Editing a minibinder against a PadR-family transcription regulator

How can one small protein satisfy both oily and charged surfaces? The site on this target, a PadR N-terminal domain-containing protein from the Terrabacteria group, combined helices rich in methionine and aromatic residues with acidic groups and an arginine-bearing loop and strand. A binder had to cover the nonpolar parts while finding partners for the polar groups it buried.

Target sequence: MIRLLVLWLLDNEPMSGYDIKQMLQTMDAKRWGGVLIGSIYYALKKLEKNGYICVTDMEQAQYRPRVTYSITQKGKKYLRTLIYDSLTEFSLSYPSSLYAGISLCDKLTSDEVYTALESQLKRLDIEYESVMKGWKEKCEAMNNDVAPMVKLVFDNMFAIIRQQQDFIKKVLKCLET

Starting binder, 66 residues: SGLLFKTFFDPDKYRETMGNLADNEFEAKKLKKKGDEDDLEEIDDLEDEIRFAKILNRWYKKFFLQ

Co-folded model of the target and the binder:
Amino acid sequence: MIRLLVLWLLDNEPMSGYDIKQMLQTMDAKRWGGVLIGSIYYALKKLEKNGYICVTDMEQAQYRPRVTYSITQKGKKYLRTLIYDSLTEFSLSYPSSLYAGISLCDKLTSDEVYTALESQLKRLDIEYESVMKGWKEKCEAMNNDVAPMVKLVFDNMFAIIRQQQDFIKKVLKCLET
Amino acid sequence: SGLLFKTFFDPDKYRETMGNLADNEFEAKKLKKKGDEDDLEEIDDLEDEIRFAKILNRWYKKFFLQ
């Protein structure tokens, strides 16, 4: 994921490592993409070593040099490959840790199980409200003229959160015999 | 296209970045005029923020106001 995002940013314009980090933070890449911002430096080093990006400017600022990266033609070809692979890789992700926990929860007290699953529901409520806030802010920024594909992505995120909430609620009801 | 940017763009981050721009430009000019070697790293931090704010503004105009 991080290689795809870095190459995409640089395909739009040259950027420093600082610019790339800040842009990924502005796009909340940790939440939706699983990107660890601390790994960006390592990704830049590997992409440069493999010839996908290059340094096109080095400016001596007051305290430290500022290094600007640009995507290469090899990098643009690799980016197209990564985009295609992201669309063709069929990877449905199940919450397998949750399934394992539920399947083995008879090894815990009822109070331990209830507390844990209620904690999951509270975290899912927080996530739902966070996504809803992001949706409302986008509607406001776009004067309620949000692209249909953006709406589809948000509707899918809401549906995933709701389904997980409904599942856990049903498990709790089953445990209440 | 800008679909990825539009989808995951955080307007709060944008407003914060743009809201700091004038203050950062003023502070960077003030510290540069002062000429204290103890301020060189802070000057570079401010200049990085200023440069990024300009990039972010170009992307905002490109993908939301076009």

All structures and binding outcomes here were computed, and none came from an assay. Each design was made from the best design so far and compared with it. Edited residues belong to the binder, and the residues they touch belong to the target.

1. Leu3Ile + Glu41Asp altered helices 1 and 3, where Leu3 lay against the target's Met149 and Val150, and Glu41 against Tyr63. This design was a poorer predicted binder and was dropped. Asp41 added a salt bridge to Arg64, but Ile3 lost Val150, perhaps because a side chain branched near the backbone fitted this patch less well.

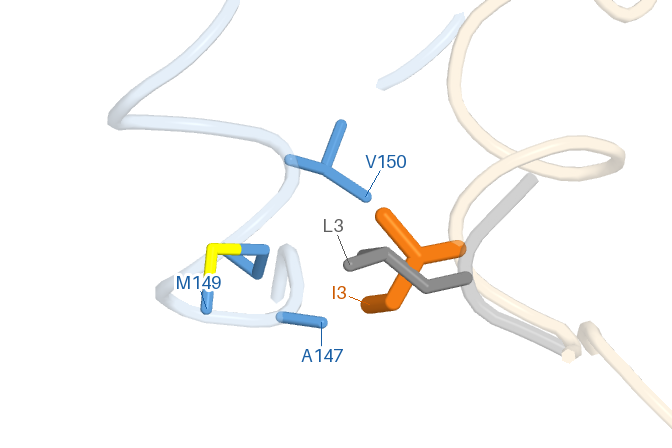
Leu3Ile beside the target's Ala147, Met149 and Val150, with the old side chain gray, the new one orange and target residues blue. In every panel, a dashed line is a polar contact in that particular model; the text goes by what most predictions agree on, which may be fewer bonds.

2. Asp45Glu + Lys62Phe replaced two helix 3 residues: Asp45 formed a salt bridge with the target's Arg64, while Lys62 only grazed Asn12. The modelled interface deteriorated, so neither edit was kept. Glu45 hardly reached Arg64, and Phe62 found no lasting partner. The right charge may not have been enough on a longer side chain.

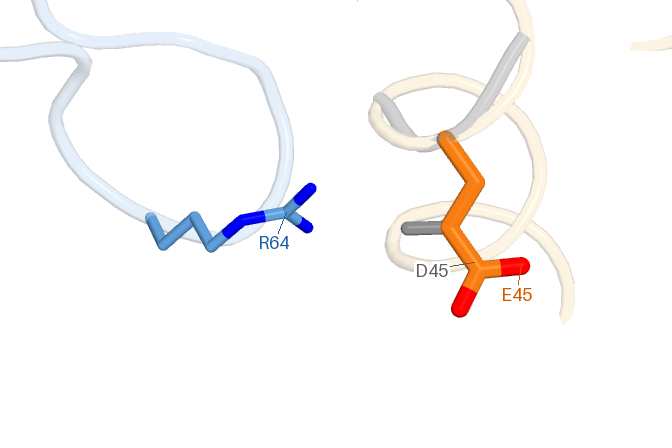
Asp45Glu beside the target's Arg64.

3. Lys6Gln + Phe9Leu + Leu40Tyr touched three regions. Lys6 in helix 1 met the target's Met142, Phe9 in the following loop met Thr26 and hydrogen-bonded through its backbone to Lys138, and Leu40 in helix 3 covered Gln62 and Tyr63. Predicted binding was about unchanged, and the starting design stayed. Gln6 and Leu9 made only glancing contacts and Tyr40 kept just Gln62, a thinning that the outcome did not reflect.

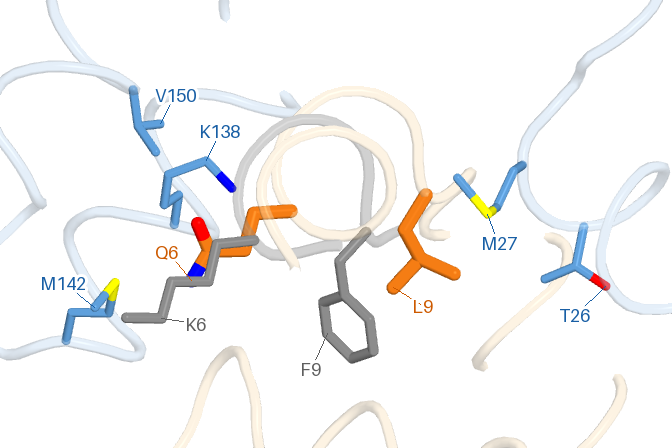
Lys6Gln and Phe9Leu with the target's Thr26, Met27, Lys138, Met142 and Val150.

4. Leu3Val + Ile55Asp changed the leucine on the target's Met149 and Val150, and a helix 3 isoleucine resting on Asp19. The design was predicted to bind more weakly and was set aside. Val3 lost Val150, as isoleucine had, and Asp55 brought negative charge close to Glu13 and Asp19, probably causing repulsion.

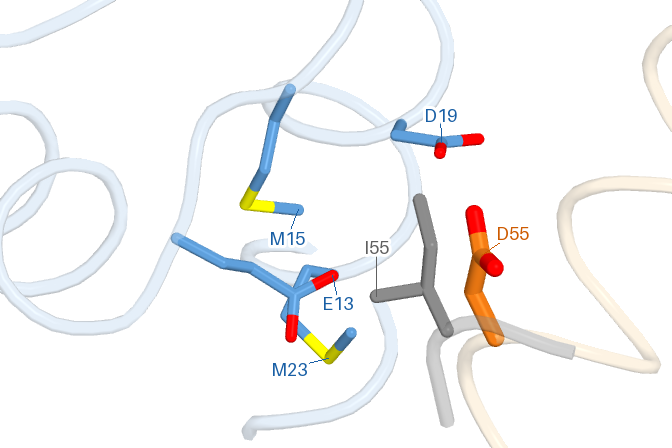
Ile55Asp among the target's Glu13, Met15, Asp19 and Met23.

5. Lys6Asp + Thr7Tyr + Ile55Tyr replaced the residues on the target's Met142, Val153 and Asp19, respectively; Thr7 also bonded to Lys138 through its backbone. The result was a predicted loss, and was discarded. Asp6 paired with Lys138, Tyr7 moved to Arg31 and Met157, and Tyr55 reached Glu13, Met15 and Met23. However, the binder's Leu4 and Phe5 both lost Met27, suggesting that the new contacts displaced helix 1.

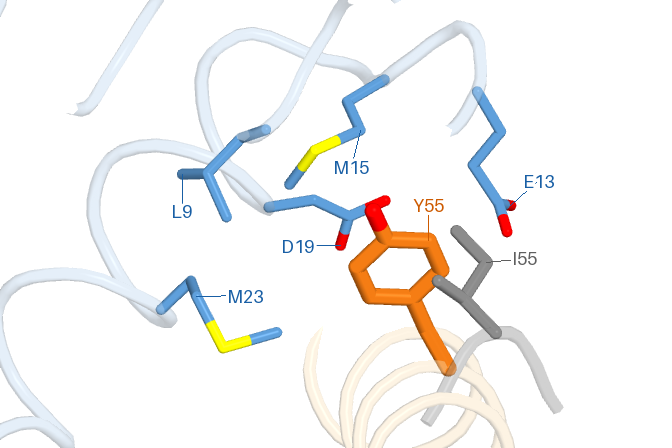
Ile55Tyr with the target's Leu9, Glu13, Met15, Asp19 and Met23.

6. Glu41Lys + Asp44Glu faced the target's loop. Glu41 touched Tyr63, while Asp44, also in helix 3, hydrogen-bonded to the backbone of Gln62, Tyr63 and Arg64. Expected to be a weaker binder, this design was not kept. Lys41 still touched Tyr63, but Glu44 bonded only to Gln62. A short carboxylate can gather neighbouring backbone NH groups, and the extra methylene probably spoiled that geometry.

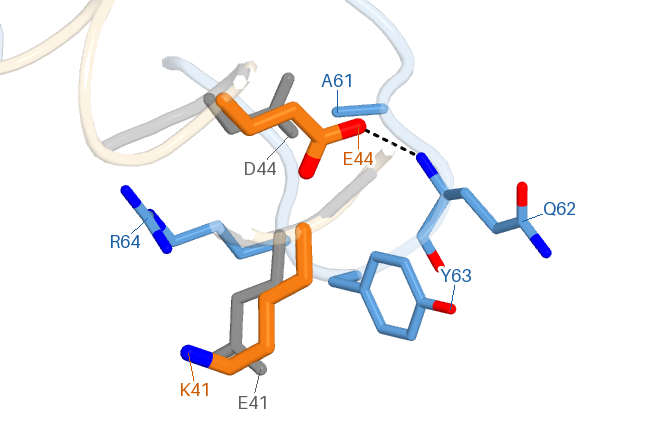
Asp44Glu and Glu41Lys along the target's Ala61, Gln62, Tyr63 and Arg64.

7. Phe8Met + Lys13Asn + Asp48Gln changed one residue in each helix. Phe8 lay on the target's Met27 and Trp32, Lys13 on Thr26, and Asp48 on Tyr18, with salt bridges to Arg64 and Arg66. Predicted binding weakened, and the edits were dropped. Met8 kept its neighbours and added others, and Asn13 bonded to the backbone of Gln25 and Thr26. Neutral Gln48 gave up the salt bridges, a plausible source of the loss.

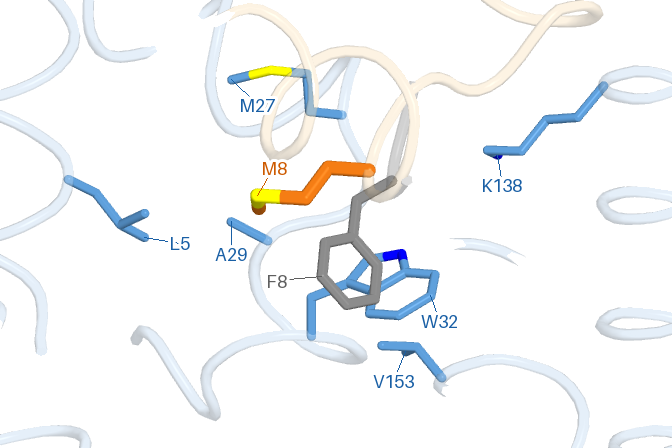
Phe8Met with the target's Leu5, Met27, Ala29 and Trp32.

8. Lys6Gln + Pro11Met + Leu40Tyr replaced the lysine on the target's Met142, a helix 2 proline on Glu137, and the leucine on Gln62 and Tyr63. The modelled interface improved, making this the best design so far. Gln6 and Met11 kept the old partners, and Tyr40 touched only Gln62, so the contacts did not explain the gain. Comparison with design 3 pointed to Met11 or the retained Phe9, without separating them.

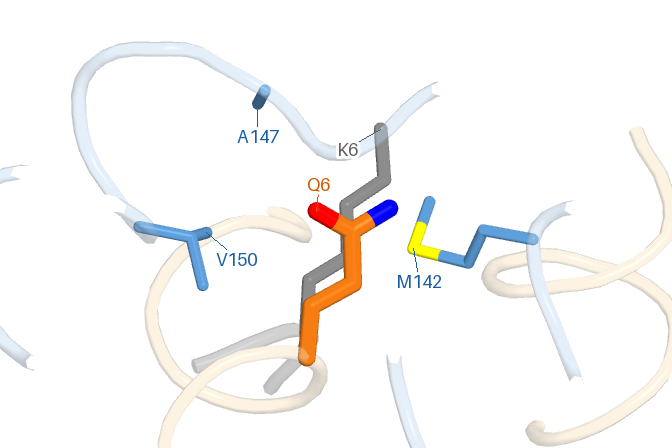
Lys6Gln beside the target's Met142, Ala147 and Val150.

9. Leu4Val + Asp44Trp altered a helix 1 leucine that touched the target's Trp8, Met27 and Trp32, and the aspartate bound to the loop backbone. This was a poorer predicted binder, so design 8 stood. Val4 reached only Trp8. Trp44 spread from Glu59 to Arg66 but made none of the backbone hydrogen bonds, and its broad coverage may have been a poor substitute.

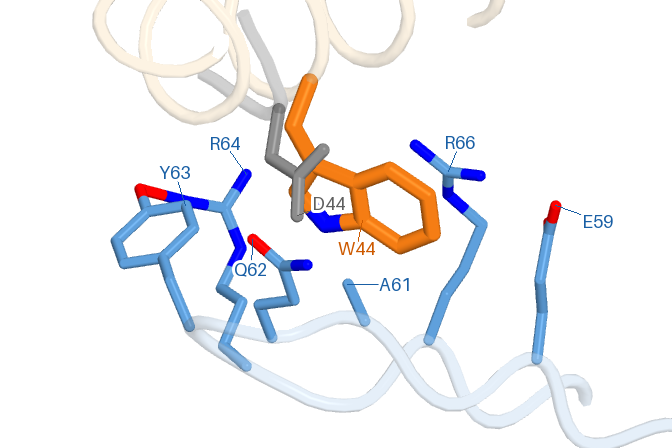
Asp44Trp with the target's Glu59, Ala61, Gln62, Tyr63, Arg64 and Arg66.

10. Glu41Trp + Asp44Tyr + Arg51Tyr put aromatic rings along helix 3. Glu41 had touched the target's Tyr63, Asp44 had held the loop backbone, and Arg51 had paired with Glu59 while lying near Arg66. A predicted loss followed, and design 8 remained. Trp41 made no stable contact, Tyr44 bonded only to Arg64, and Tyr51 rested on Asp19 and Arg66. Losing aspartate's hold on the loop was again a likely cost.

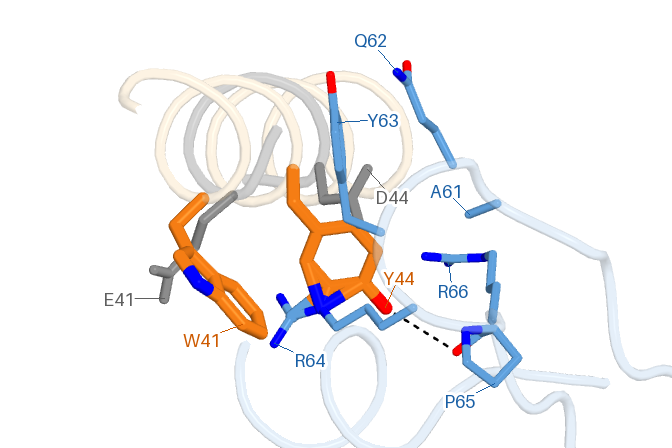
Asp44Tyr and Glu41Trp beside the target's loop and strand from Ala61 to Arg66.

11. Phe9Leu + Asp10Asn changed the binder's first loop. Phe9 touched the target's Thr26 and bonded through its backbone to Lys138, while Asp10 shared a backbone hydrogen bond with Thr26. The design was predicted to bind more tightly and became the best design so far. The backbone bonds survived, Asn10 settled against Asp28, and the binder's Gln6 gained a backbone bond to Lys138. Removing a negative charge near Asp28 may have helped, though neither edit was tried alone.

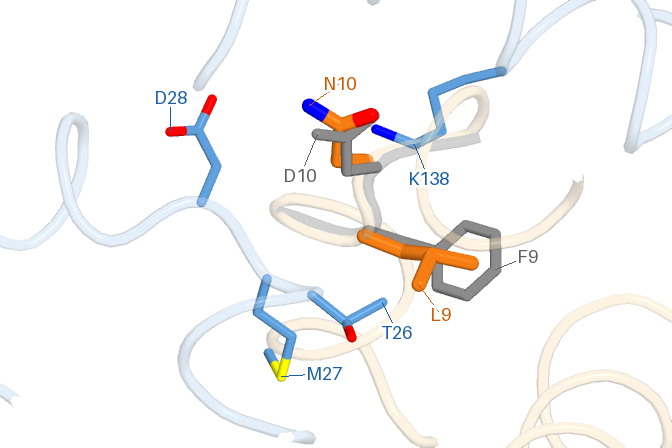
Phe9Leu and Asp10Asn with the target's Thr26, Met27, Asp28 and Lys138.

12. Leu9Lys + Asp48Arg introduced positive charges where Leu9 bonded to the target's Lys138 and Asp48 paired with Arg64 and Arg66. Expected to be a much weaker binder, it was discarded. Lys9 lost the backbone bond, Arg48 faced a like charge in Arg64, and helix 1 shed contacts with Trp32, Met142 and Val153. Exchanging attraction for repulsion probably contributed heavily.

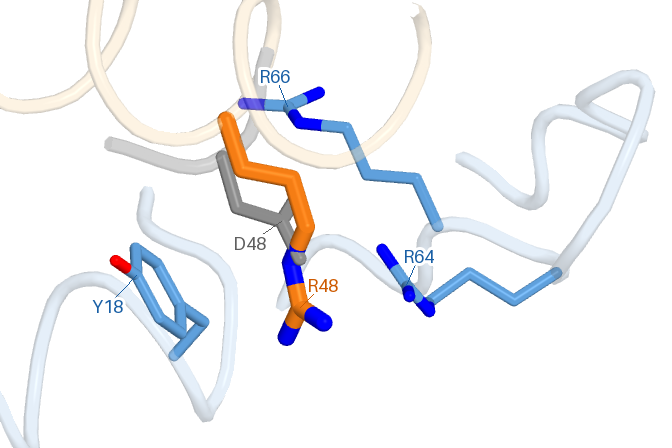
Asp48Arg with the target's Tyr18, Arg64 and Arg66.

13. Phe52Tyr + Arg58Leu altered helix 3, where Phe52 nestled among the target's Tyr18, Gln22 and Met23, and Arg58 paired with Glu13. The modelled interface was about as good as before, and design 11 stayed. Tyr52 kept the packing and added hydrogen bonds to Thr26 and the Gln22 backbone, while Leu58 lost touch with the target. These effects may have cancelled.

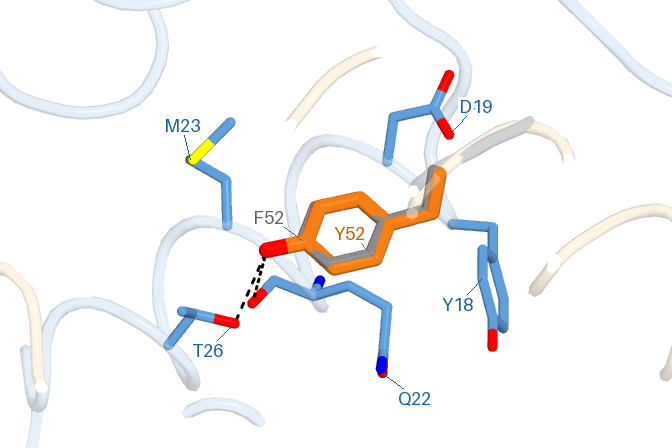
Phe52Tyr among the target's Tyr18, Asp19, Gln22, Met23 and Thr26.

14. Leu4Val + Asp45Trp replaced the leucine now on the target's Trp8 and Trp32, and the aspartate paired with Arg64. The design was predicted to bind more weakly and was dropped. Val4 kept the tryptophans this time, but Trp45 merely brushed Tyr18 and Arg64. As with Glu45, the missing salt bridge offered a likely explanation.

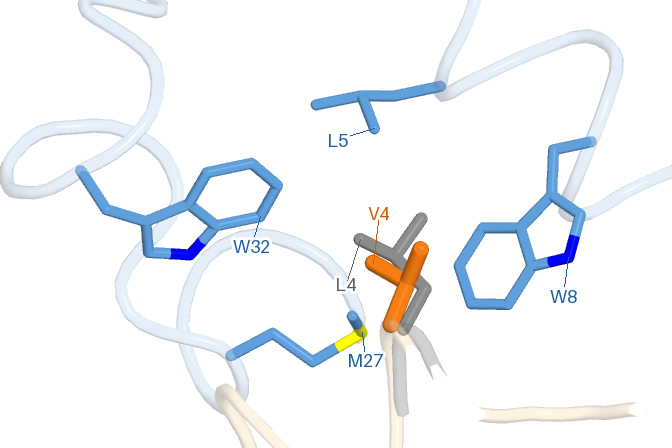
Leu4Val with the target's Leu5, Trp8, Met27 and Trp32.

15. Tyr14Lys + Asp48Thr + Lys62Val changed Tyr14 in helix 2 and Lys62, which only skimmed the target's Thr26 and Asn12, along with the arginine-binding Asp48. The predicted loss was large, and design 11 stood. The binder could not be placed reliably, so no new contacts could be read. Removing the charge at 48 was a suspect, although the other edits could have disturbed the binder's fold.

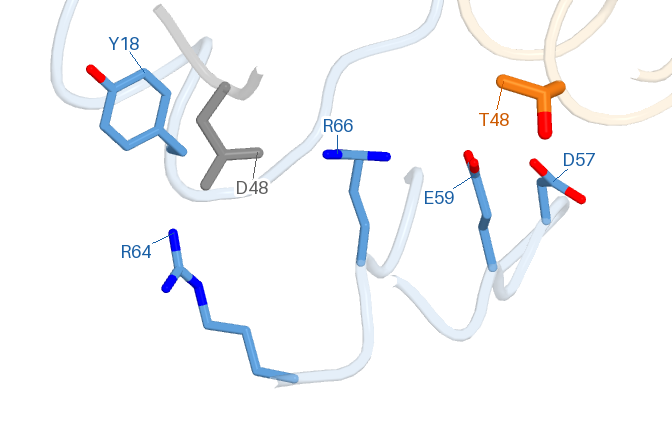
Asp48Thr, with the variant laid onto the earlier design's pose, near the target's Tyr18, Arg64 and Arg66.

16. Phe5Trp + Leu9Phe enlarged a helix 1 residue set against the target's Trp8, Met23 and Met27, and the loop residue bonded to Lys138. This poorer predicted binder was not carried forward. Trp5 added a hydrogen bond to Thr26 and Phe9 regained contact with it, but the binder's Leu56 lost Met23 and its Lys13 lost Gln25. The larger side chains may have crowded their neighbours.

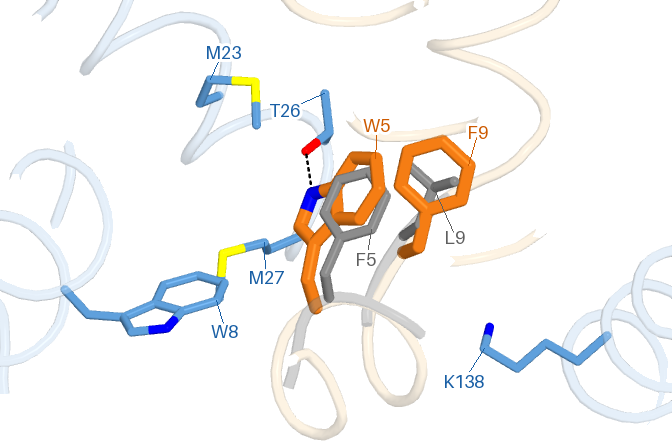
Phe5Trp and Leu9Phe with the target's Trp8, Met23, Thr26, Met27 and Lys138.

17. Gln6Ile + Ala28Leu replaced a glutamine that touched the target's Met142 and bonded through its backbone to Lys138, and a helix 2 alanine with no lasting target contact. The design was a better predicted binder and became the best design so far. Ile6 kept those interactions and added Val150, which the binder's Leu3 also regained. A nonpolar side chain plausibly suited this oily patch, though Leu28, still off the interface, might have helped through the fold.

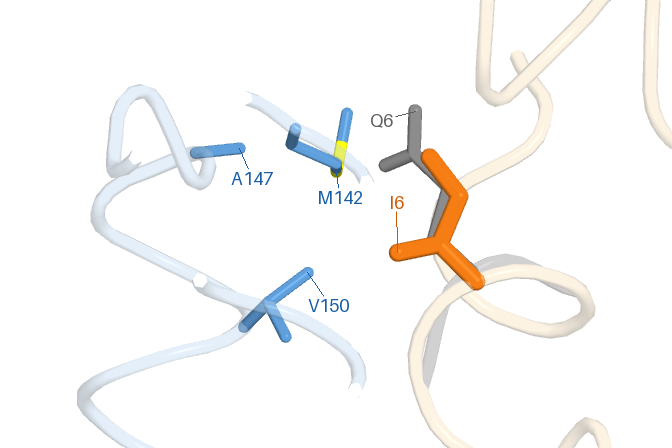
Gln6Ile beside the target's Met142, Ala147 and Val150.

18. Leu4Tyr + Phe8Ile changed helix 1 where Leu4 met the target's Trp8 and Trp32, and Phe8 met Trp32. The modelled interface deteriorated sharply, leaving design 17 in place. Tyr4 only grazed Lys138, Ile8 shifted to Gly134, Lys138 and Phe154, and the binder's Phe5 lost Met23 and Met27. The new shapes apparently could not hold the helix against the tryptophans.

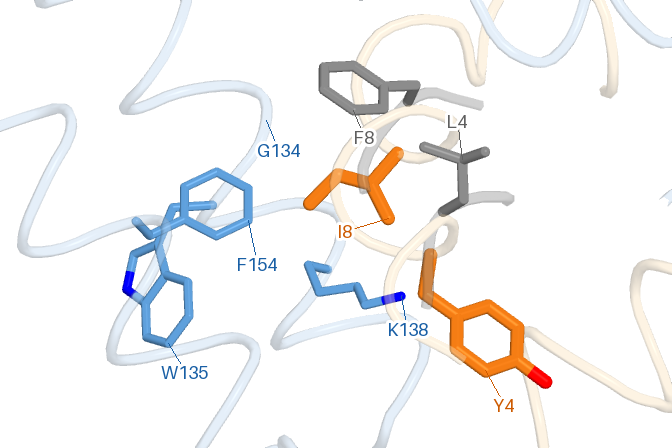
Phe8Ile and Leu4Tyr, with the old binder laid onto the new pose, near the target's Gly134, Trp135, Lys138 and Phe154.

The best overall was design 17, a far better predicted binder than the start, with a confidently modelled interface. It carried Lys6Ile + Phe9Leu + Asp10Asn + Pro11Met + Ala28Leu + Leu40Tyr.

Final binder: SGLLFITFLNMDKYRETMGNLADNEFELKKLKKKGDEDDYEEIDDLEDEIRFAKILNRWYKKFFLQ

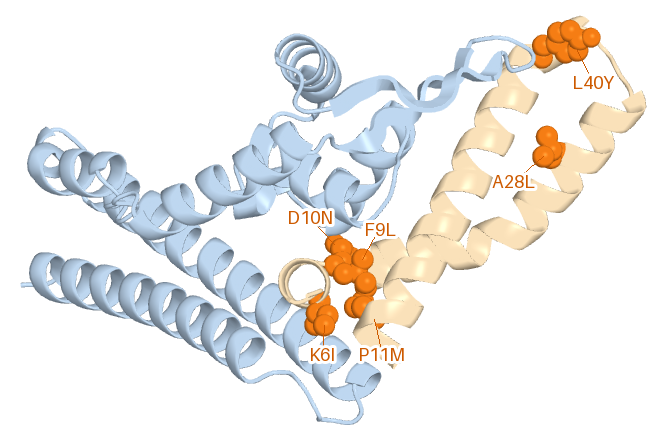
The whole final complex, with the target pale blue, the binder pale orange and side chains that differ from the start as orange spheres.

Although edits always came in groups, the predictions favored a consistent pattern. Helix 1 needed fitted nonpolar side chains: Leu3 and Ile6 on the target's Met149, Val150 and Met142, and Leu4, Phe5 and Phe8 on the patch around its Trp8 and Trp32. The next loop did best with Leu9 and neutral Asn10, bonded through their backbones to the target's Lys138 and Thr26. Helix 3 offered aromatic packing on the target's Met23 from position 52, where phenylalanine or tyrosine fitted, and from the unedited Trp59. It also needed short acids: Asp44 for the target's loop backbone, and Asp45 and Asp48 for its arginines. The predictions disfavored replacing those aspartates, putting an acid at binder position 55 near the target's Glu13 and Asp19, and adding bulk that won new contacts at the expense of established ones.